# Varying an antibody Fv against the exodeoxyribonuclease 7 small subunit

Target, the exodeoxyribonuclease 7 small subunit from Chloroflexota (possibly one domain of it): MAKTDKTPLALTYEQAFSELESIVEAMENQQQPLDETMKLFERGQILSQHCTSLLDNAELRIKELNTSKSSLDKED

Starting Fv: VH: QVQLVQSGAEVKKPGASVKVSCKASGYTSDFSYDHWVRQAPGQGLEWMGRIVPDVGLTKYAPRLQDRVTMTRDTSTSTVYMELSSLRSEDTAVYYCARVDYYYDGSRFYWGQGTTVTVSS VL: DVVMTQSPLSLPVTLGQPASISCKSSQSLDEFLGNSVLNWFQQRPGQSPRRLIYEASRRDSGVPDRFSGSGSGTDFTLKISRVEAEDVGVYYCMQESHDPSTFGQGTRLEIK

Co-folded model of the target and the binder:
Amino acid sequence: MAKTDKTPLALTYEQAFSELESIVEAMENQQQPLDETMKLFERGQILSQHCTSLLDNAELRIKELNTSKSSLDKED
Amino acid sequence: QVQLVQSGAEVKKPGASVKVSCKASGYTSDFSYDHWVRQAPGQGLEWMGRIVPDVGLTKYAPRLQDRVTMTRDTSTSTVYMELSSLRSEDTAVYYCARVDYYYDGSRFYWGQGTTVTVSS
Amino acid sequence: DVVMTQSPLSLPVTLGQPASISCKSSQSLDEFLGNSVLNWFQQRPGQSPRRLIYEASRRDSGVPDRFSGSGSGTDFTLKISRVEAEDVGVYYCMQESHDPSTFGQGTRLEIK
């Protein structure tokens, strides 16, 4: 999809999470019109997906390191 | 390429307010943050806050949060910084700066600066 | 707030010699896997700042390769391998790992 070509892959986890916290606070305020709330929700979904992708990559790298260490441990 | 053009210099009396504009032109990202940074004469850079122009969310430096307001107008691609209850210590050059985030990195742009002088 | 402390604050350098500027943060700037959101800016006399380095070590577009950044955690360094006359100005580090973003106090580079 064209929208995924504009994902903020250069944002770090902390930057994305910080904006997500602001989005959640704004949505909990419940003083915004429905269409503004939907914009916040859509932006939040993109940032949440980005955070999830960063976490998945980190988990994969940890599994790869553990597999390498397990092979090394076998070699006594 | 993004260009940031700021409104002109201002002279204000103590207790007044100032509102500086920053208009972006050129191609920009949906994931941008607009920072406001000021520099008193002979001093370093001081971060004042930032606004997410897409959705209007703001964060302000705690030292200024009671006096600063940042807004945007998406139809004109312009962000605004308003500082109230001005004091002589607020005399500075005020910069807007935009970071655009992409898949392969980011681009950082600065406006030309707006001199605000607060004197009696 | 995260305090960014630069040293030295004044750096006279002979043309063609290396220069090194330190920036220390009051809190770790590491994110997952040790990444750090630390920027270096150069402000030439009478000009707006420009970014030289981002993510602690990535050179921005158009920045000469004599500029390099390094570091992680709380300790970061900007190096200029051979100082040129055009490098005169003030250099600032800035962290974006923690809200609010904060700047170091600046290092004035001068040719002696």
């Amino acid at each position: 999809m064209a929208k995924t070509d504009k994902t903020p892959l250069a944002l770090t986890y902390e930057q994305a999470f910080s904006e997500l916290e602001s989005i959640v606070e704004a949505m909990e305020n419940q003083q915004q019109p429905l269409d503004e709330t939907m914009k916040l929700f859509e932006r939040g979904q993109i940032l949440s997906q980005h955070c999830t992708s960063l976490l998945d990559n980190a988990e994969l790298r940890i599994k790869e390191l553990n597999t390498s260490k397990s092979s090394l441990d076998k070699e006594d | 390429q993004v260009q940031l053009v700021q409104s002109g210099a201002e002279v204000k009396k103590p207790g007044a307010s100032v509102k500086v504009s920053c208009k972006a032109s050129g191609y920009t990202s949906d994931f941008s943050y607009d920072h406001w940074v000021r520099q008193a004469p002979g001093q370093g850079l001081e971060w004042m806050g930032r606004i997410v122009p897409d959705v209007g969310l703001t964060k302000y430096a705690p030292r200024l949060q009671d006096r600063v307001t940042m807004t945007r107008d998406t139809s004109t691609s312009t962000v605004y910084m308003e500082l109230s209850s001005l004091r002589s210590e607020d005399t500075a050059v005020y910069y807007c700066a935009r970071v655009d985030y992409y898949y392969d990195g980011s681009r950082f742009y600065w406006g030309q600066g707006t001199t605000v002088t607060v004197s009696s | 707030d995260v305090v960014m402390t630069q040293s030295p604050l004044s750096l006279p350098v002979t043309l063609g010699q290396p220069a090194s500027i330190s920036c220390k943060s009051s809190q770790s700037l590491d994110e997952f896997l040790g990444n750090s959101v630390l920027n270096w800016f150069q402000q030439r006399p009478g000009q707006s700042p420009r970014r030289l380095i981002y993510e602690a070590s990535r050179r921005d577009s158009g920045v000469p390769d004599r500029f390099s950044g390094s570091g992680s955690g709380t300790d970061f360094t900007l190096k200029i391998s051979r100082v040129e006359a055009e490098d005169v100005g003030v250099y600032y580090c800035m962290q974006e790992s923690h809200d609010p973003s904060t700047f170091g106090q600046g290092t004035r580079l001068e040719i002696k």

Antibody residues are marked HC (heavy chain) or LC (light chain) and numbered sequentially along each chain. Unmarked residues belong to the target.

The site combines helices with a loop near the target's N-terminus. HC Y101, HC Y102 and HC Y103 follow that loop from L9 to L11. The second HC binding loop meets hydrophobic I23 and L40 and positively charged K39 and R43, while the LC lies against T12, E14, S18 and L55.

Every structure here is a prediction, and every binding outcome is deduced from those predictions without any measurement. Each trial is compared with the baseline, the best design up to that point.

## 1. HC Y101F/G105P

HC Y101 rests against A10 and L11 and hydrogen-bonds to Q15, while HC G105 only grazes A10. The pair gives a large predicted gain and becomes the baseline.

HC F101 packs against A10, L11 and Q15 and takes over a backbone hydrogen bond to A10 from HC Y102. HC P105 settles onto A10. Phenylalanine may fit better without the hydroxyl, and proline may stiffen the loop, but their effects cannot be separated.

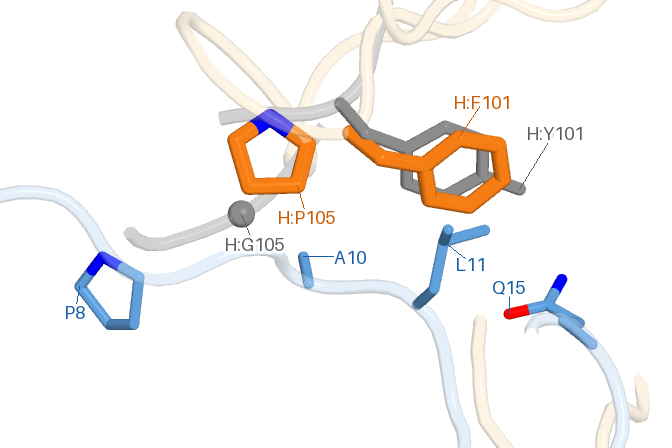
HC Y101F/G105P near P8, A10, L11 and Q15, with old side chains gray, new ones orange and target residues blue. Only one of the repeated predictions is pictured each time, with dashes for its possible hydrogen bonds; only those that persist from model to model count as bonds in the text.

## 2. HC V52T/Y102G

HC V52 contacts E19, and HC Y102 lies on P8 and L9. Predicted affinity is about the same, so the baseline stays.

Both new residues make only faint contact. HC D54 loses a salt bridge to K39, and HC K59 its hydrogen bond to S18. Apparently these contacts and the HC Y102 ring are dispensable here.

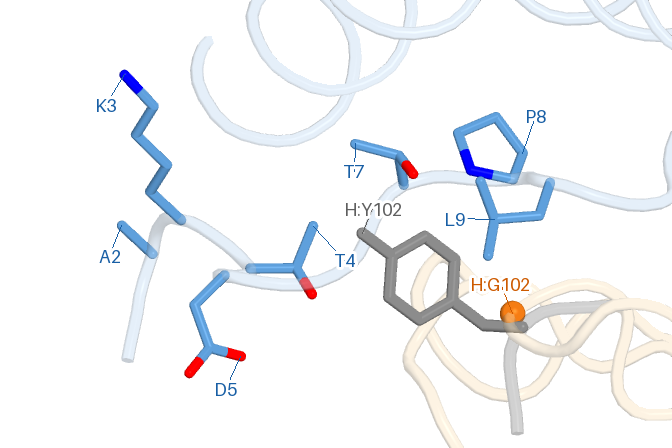
HC Y102G beside the target's N-terminal stretch, including T7, P8 and L9.

## 3. LC E31G

LC E31 sits against E14. The mutation is predicted to be harmless but brings no gain, and is not kept.

Glycine hardly reaches E14. LC E96 and LC D99 gain hydrogen bonds to Q15 and S18, respectively, but LC D99 also nears the like-charged E21. These small changes may cancel.

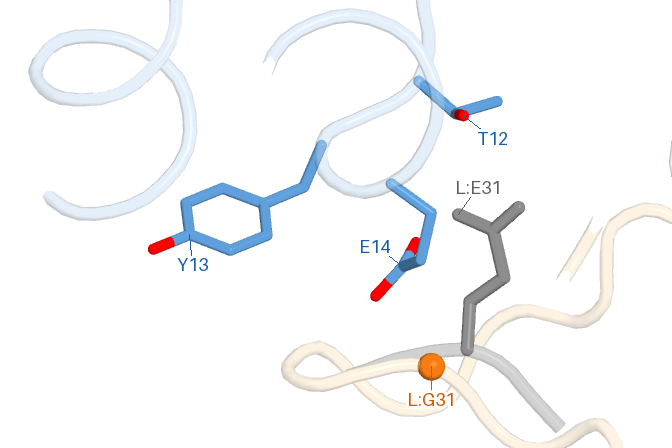
LC E31G with T12, Y13 and E14.

## 4. HC D30W/D54Q

HC D30 has a backbone hydrogen bond with R43. HC D54 has one with K39 and forms salt bridges with K39 and R43. The variant scores far below the baseline and is dropped.

No reliable binding pose emerges. Removing negative charge beside a basic patch is a plausible cause, though the bulky tryptophan could also interfere.

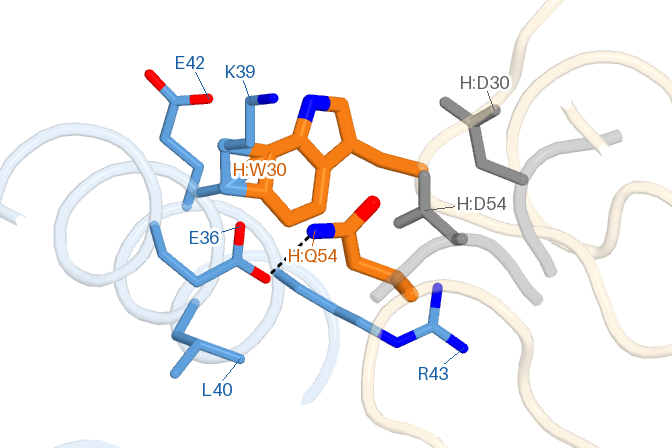
HC D30W/D54Q with E36, K39, L40, E42 and R43.

## 5. HC D30Y/D54R

The same aspartates, which engage K39 and R43, now become tyrosine and arginine. The predicted loss is large, and the baseline holds.

Again the pose is uncertain. Arginine would bring positive charge to an already positive patch, so repulsion may compound the missing salt bridges.

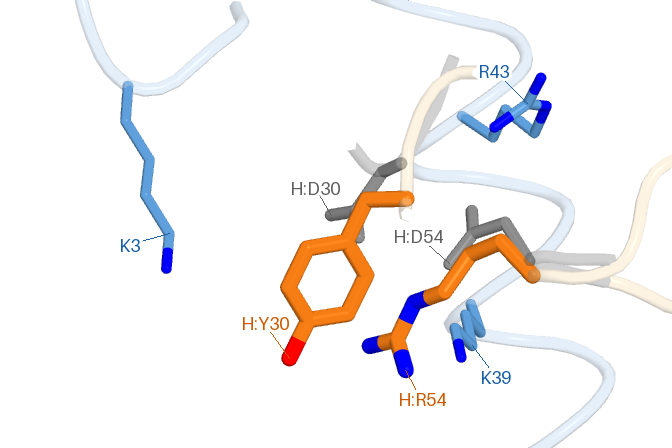
HC D30Y/D54R laid onto the baseline pose, near K3, K39 and R43.

## 6. HC Y102E/LC V37F

HC Y102 touches P8 and L9, and LC V37 touches T12. This variant is predicted to bind more weakly and is set aside.

HC E102 retains L9, while LC F37 reaches both T12 and Q15, and LC L33 leaves L55. Since the HC Y102 ring seemed dispensable in trial 2, the new charge or the larger LC side chain is a likelier cause than its removal.

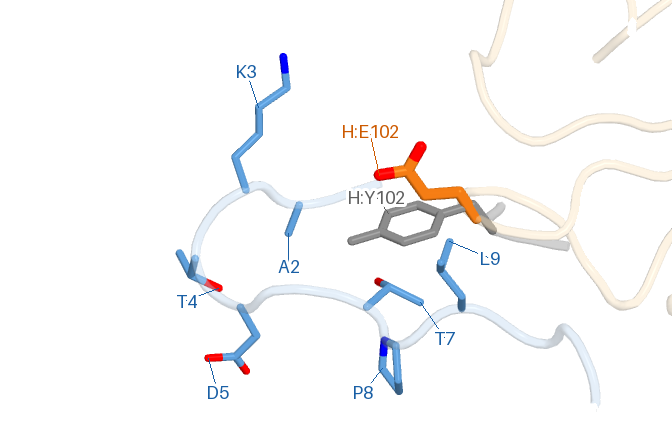
HC Y102E beside target residues including D5, T7, P8 and L9.

## 7. LC S97L

LC S97 has no consistent contact with the target. Predicted affinity is higher with leucine, which joins the baseline.

LC L97 packs against T12 and E14 and makes a backbone hydrogen bond with T12. Backbone hydrogen bonds also appear between LC E96 and Q15 and between HC F101 and L9. Leucine probably fills unused space and steadies its neighbors, since even polar target residues offer carbon surfaces to pack against.

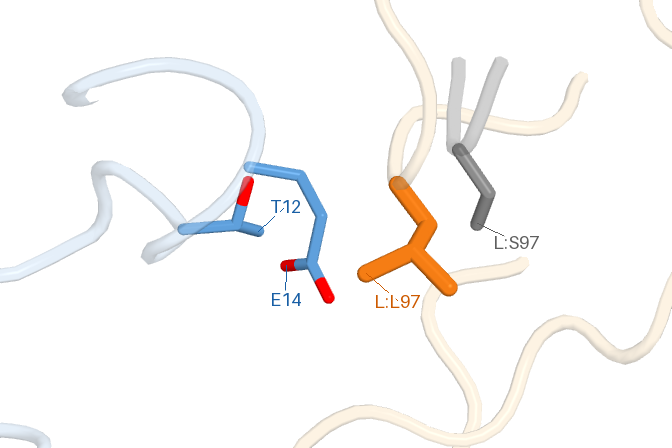
LC S97L near T12 and E14, with the old binder laid onto the new pose.

## 8. HC F31Y/LC L97S

HC F31 nestles against P8 and I46, and LC L97 holds T12 and E14. The pair scores below the baseline and is not kept.

HC Y31 retains I46 and trades P8 for L9, while LC S97 falls out of steady contact. Undoing trial 7 could account for the loss, leaving the tyrosine's own effect unclear.

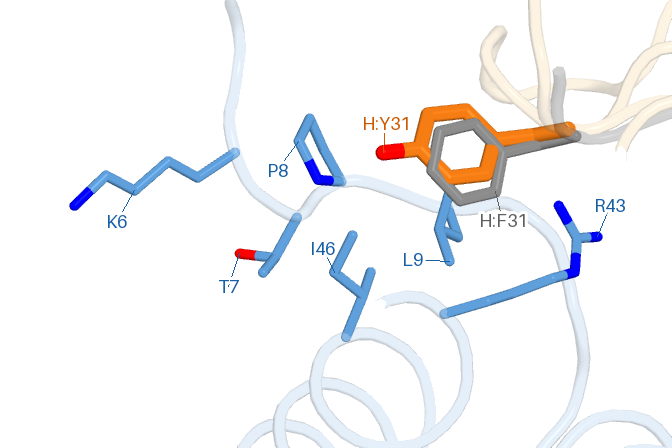
HC F31Y among target residues including P8, L9, R43 and I46.

## 9. LC E96D

LC E96 meets Q15 through a backbone hydrogen bond. The variant scores level with the baseline, which stays in place.

Aspartate preserves that bond and adds another to Q15. Hydrogen bonds often gain little when they replace bonds to water, which may be the case here.

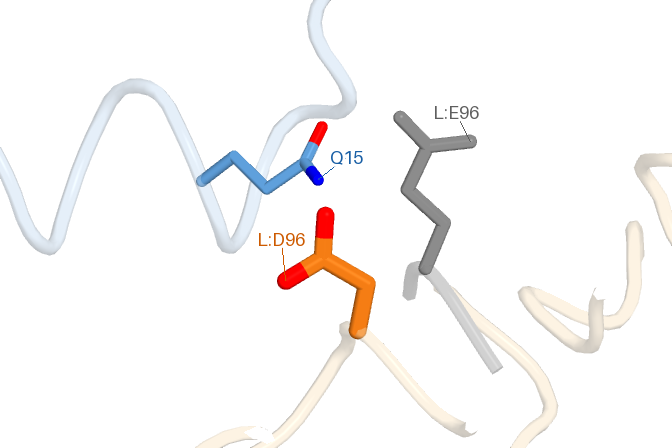
LC E96D next to Q15.

## 10. HC V52R/F101W

HC V52 leans on E19. HC F101 contacts A10, L11 and Q15, and its backbone pairs with those of L9 and A10. Predicted affinity is far lower, and both mutations are discarded.

The Fv cannot be placed with confidence. Both replacements are larger, so crowding at either position may outweigh any attraction between arginine and E19.

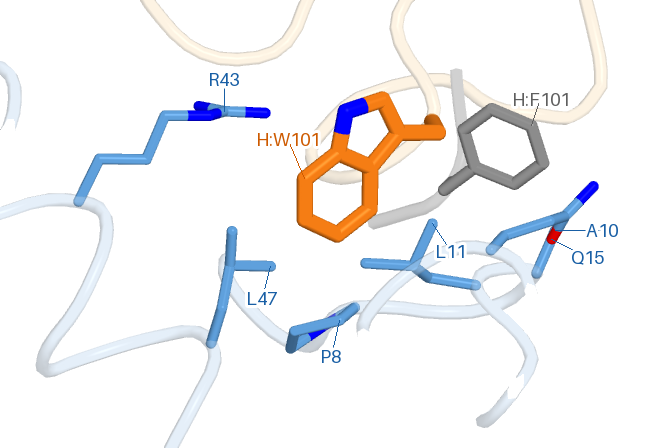
HC F101W with P8, A10, L11, Q15, R43 and L47.

## 11. HC V52K/D54Y

HC V52 adjoins E19, while HC D54 pairs with K39 and R43. The combination is predicted to be very harmful and goes no further.

There is no dependable pose to inspect. Tyrosine cannot replace the salt bridges, and lysine may be too long for its site. Either could explain the result.

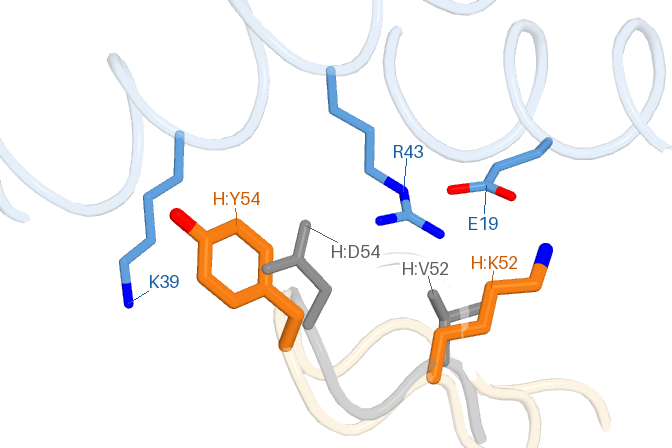
HC V52K/D54Y with E19, K39 and R43.

## 12. HC V52A/F101Y

These mutations trim the valine touching E19 and restore the hydroxyl to the ring on A10, L11 and Q15. A large predicted loss leaves the baseline unchanged.

The pose shifts, and HC A52 merely brushes R43. HC Y101 keeps its L11 packing and backbone bond to A10 but loses its other contacts. This fits a preference for phenylalanine, though the smaller alanine may also unseat the interface.

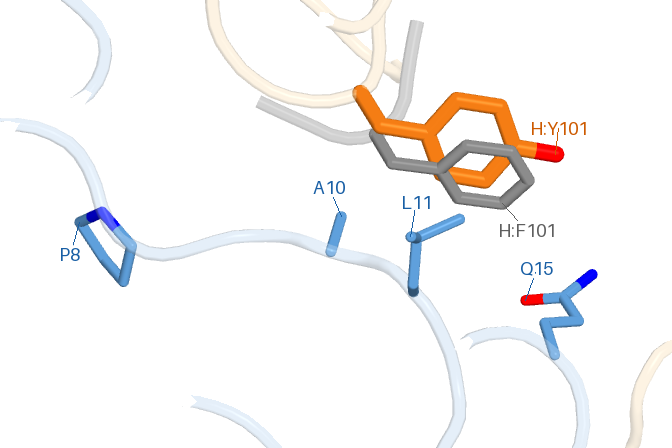
HC F101Y with P8, A10, L11 and Q15.

## 13. HC F31Q

HC F31 spans P8 in the target's loop and I46 in a helix. With glutamine, the Fv is predicted to bind far more weakly, so phenylalanine stays.

HC Q31 hydrogen-bonds to R43, but HC D30 loses its bond to that arginine and HC D54 loses its salt bridges. Glutamine seems both to sacrifice hydrophobic packing and to disturb the neighboring charged contacts.

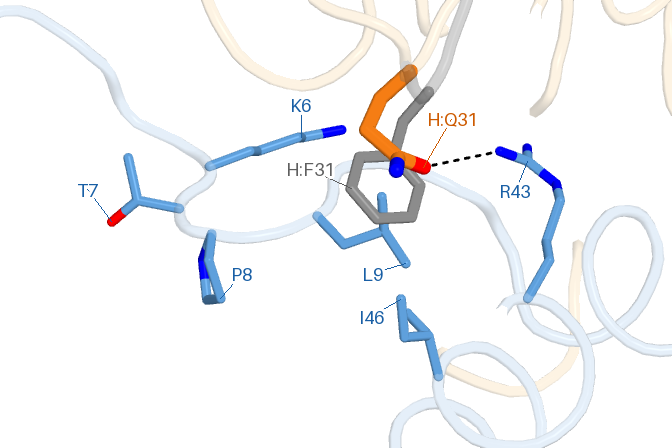
HC F31Q among target residues including P8, R43 and I46.

## 14. HC S29I/Y102G

HC S29 has no stable target contact, and HC Y102 now only skims T7, P8 and L9. Predicted affinity is lower, and the pair is dropped.

Both new residues touch the target's loop faintly, and HC D54 loses its salt bridge to K39. Trial 2 tolerated both that loss and the glycine, which points tentatively to isoleucine, although the baseline has since changed.

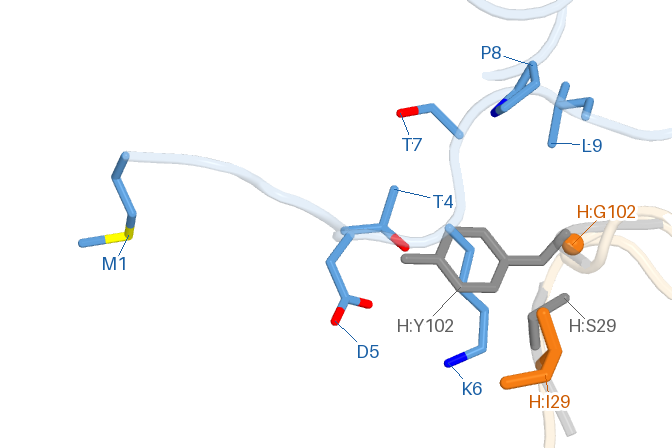
HC S29I/Y102G along the target's N-terminal stretch, including K6, P8 and L9.

## 15. HC D30E/T58I

HC D30 makes its backbone hydrogen bond with R43, whereas HC T58 has no lasting target contact. The variant scores below the baseline and is not adopted.

Glutamate keeps the bond, and isoleucine gains no contact, so neither site explains the result directly. Elsewhere, HC F31 trades P8 for L9, HC V52 leaves E19 and HC F101 loses its backbone bond to L9, suggesting an indirect effect.

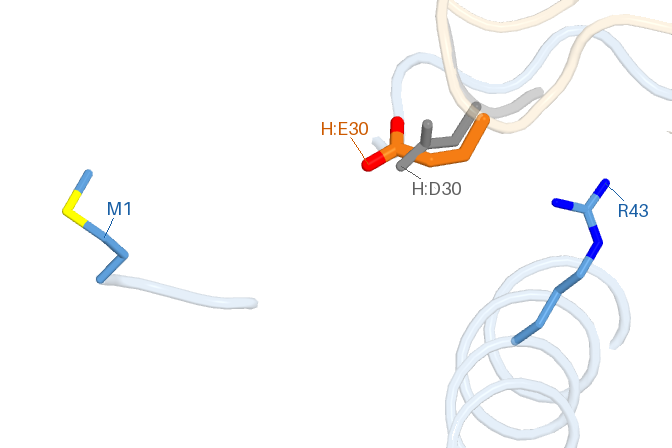
HC D30E with M1 and R43.

## 16. HC L57Q

HC L57 tucks against S22, I23 and L40. The mutation produces a large predicted loss, so leucine remains.

Glutamine only grazes S22 and L40 and loses I23. Its polar amide is probably a poor match for this largely hydrophobic patch.

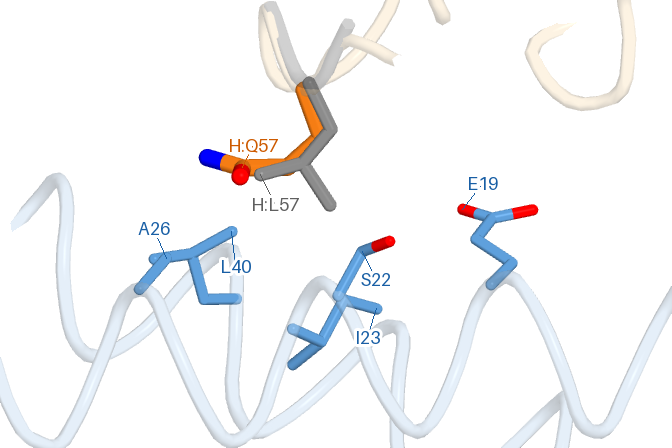
HC L57Q with E19, S22, I23, A26 and L40.

## 17. LC F32S

LC F32 covers Y13, L55 and A58. Predicted affinity is essentially unchanged, and the baseline stands.

Serine makes no steady contact, and LC L33 also loses A58. The contacts do not explain this tolerance, but the patch may contribute less than its appearance suggests.

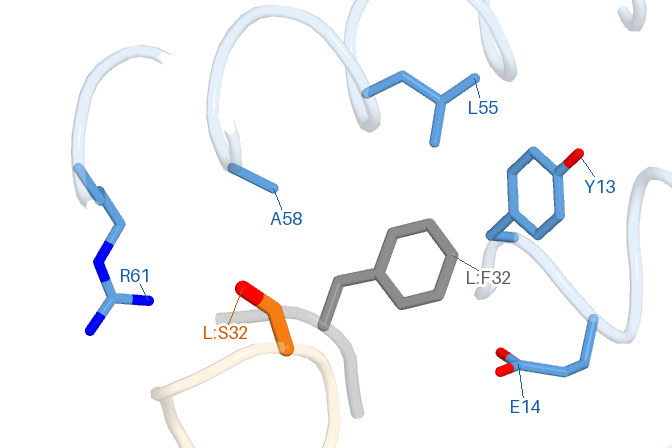
LC F32S with Y13, E14, L55, A58 and R61.

## The resulting design and what the target favors

The best design carries HC Y101F/G105P and LC S97L. It scores far above the start, and its predicted interface is moderately confident.

Final Fv: VH: QVQLVQSGAEVKKPGASVKVSCKASGYTSDFSYDHWVRQAPGQGLEWMGRIVPDVGLTKYAPRLQDRVTMTRDTSTSTVYMELSSLRSEDTAVYYCARVDFYYDPSRFYWGQGTTVTVSS VL: DVVMTQSPLSLPVTLGQPASISCKSSQSLDEFLGNSVLNWFQQRPGQSPRRLIYEASRRDSGVPDRFSGSGSGTDFTLKISRVEAEDVGVYYCMQELHDPSTFGQGTRLEIK

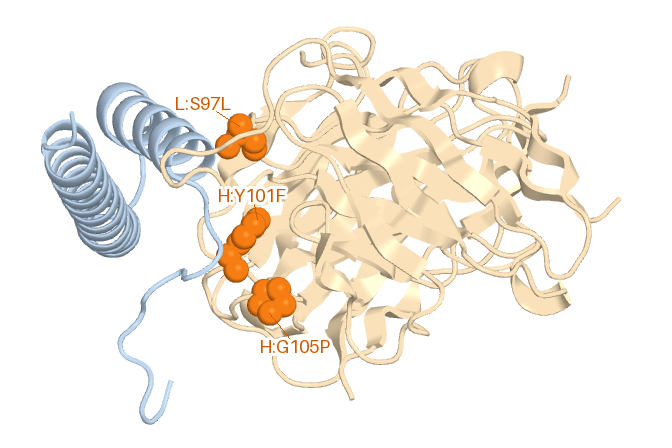
The final complex, with the target pale blue, the binder pale orange and side chains that differ from the start as orange spheres.

The predictions favor hydrophobic side chains at HC F31 against P8 and I46, HC L57 against I23 and L40, and LC L97 against T12 and E14. Single mutations support each choice. Paired mutations also favor HC F101 with HC P105 along the target's loop, a compact valine or threonine at HC 52, and aspartates at HC 30 and HC 54 by the basic patch of K39 and R43.

LC 31 and LC 32 tolerate small residues, LC 96 accepts either acid, and HC 102 may not need its ring. The predictions argue against glutamine at HC 31 or HC 57 and, less certainly, against long basic residues at HC 52, tryptophan at HC 101 and loss of the negative charge at HC 54.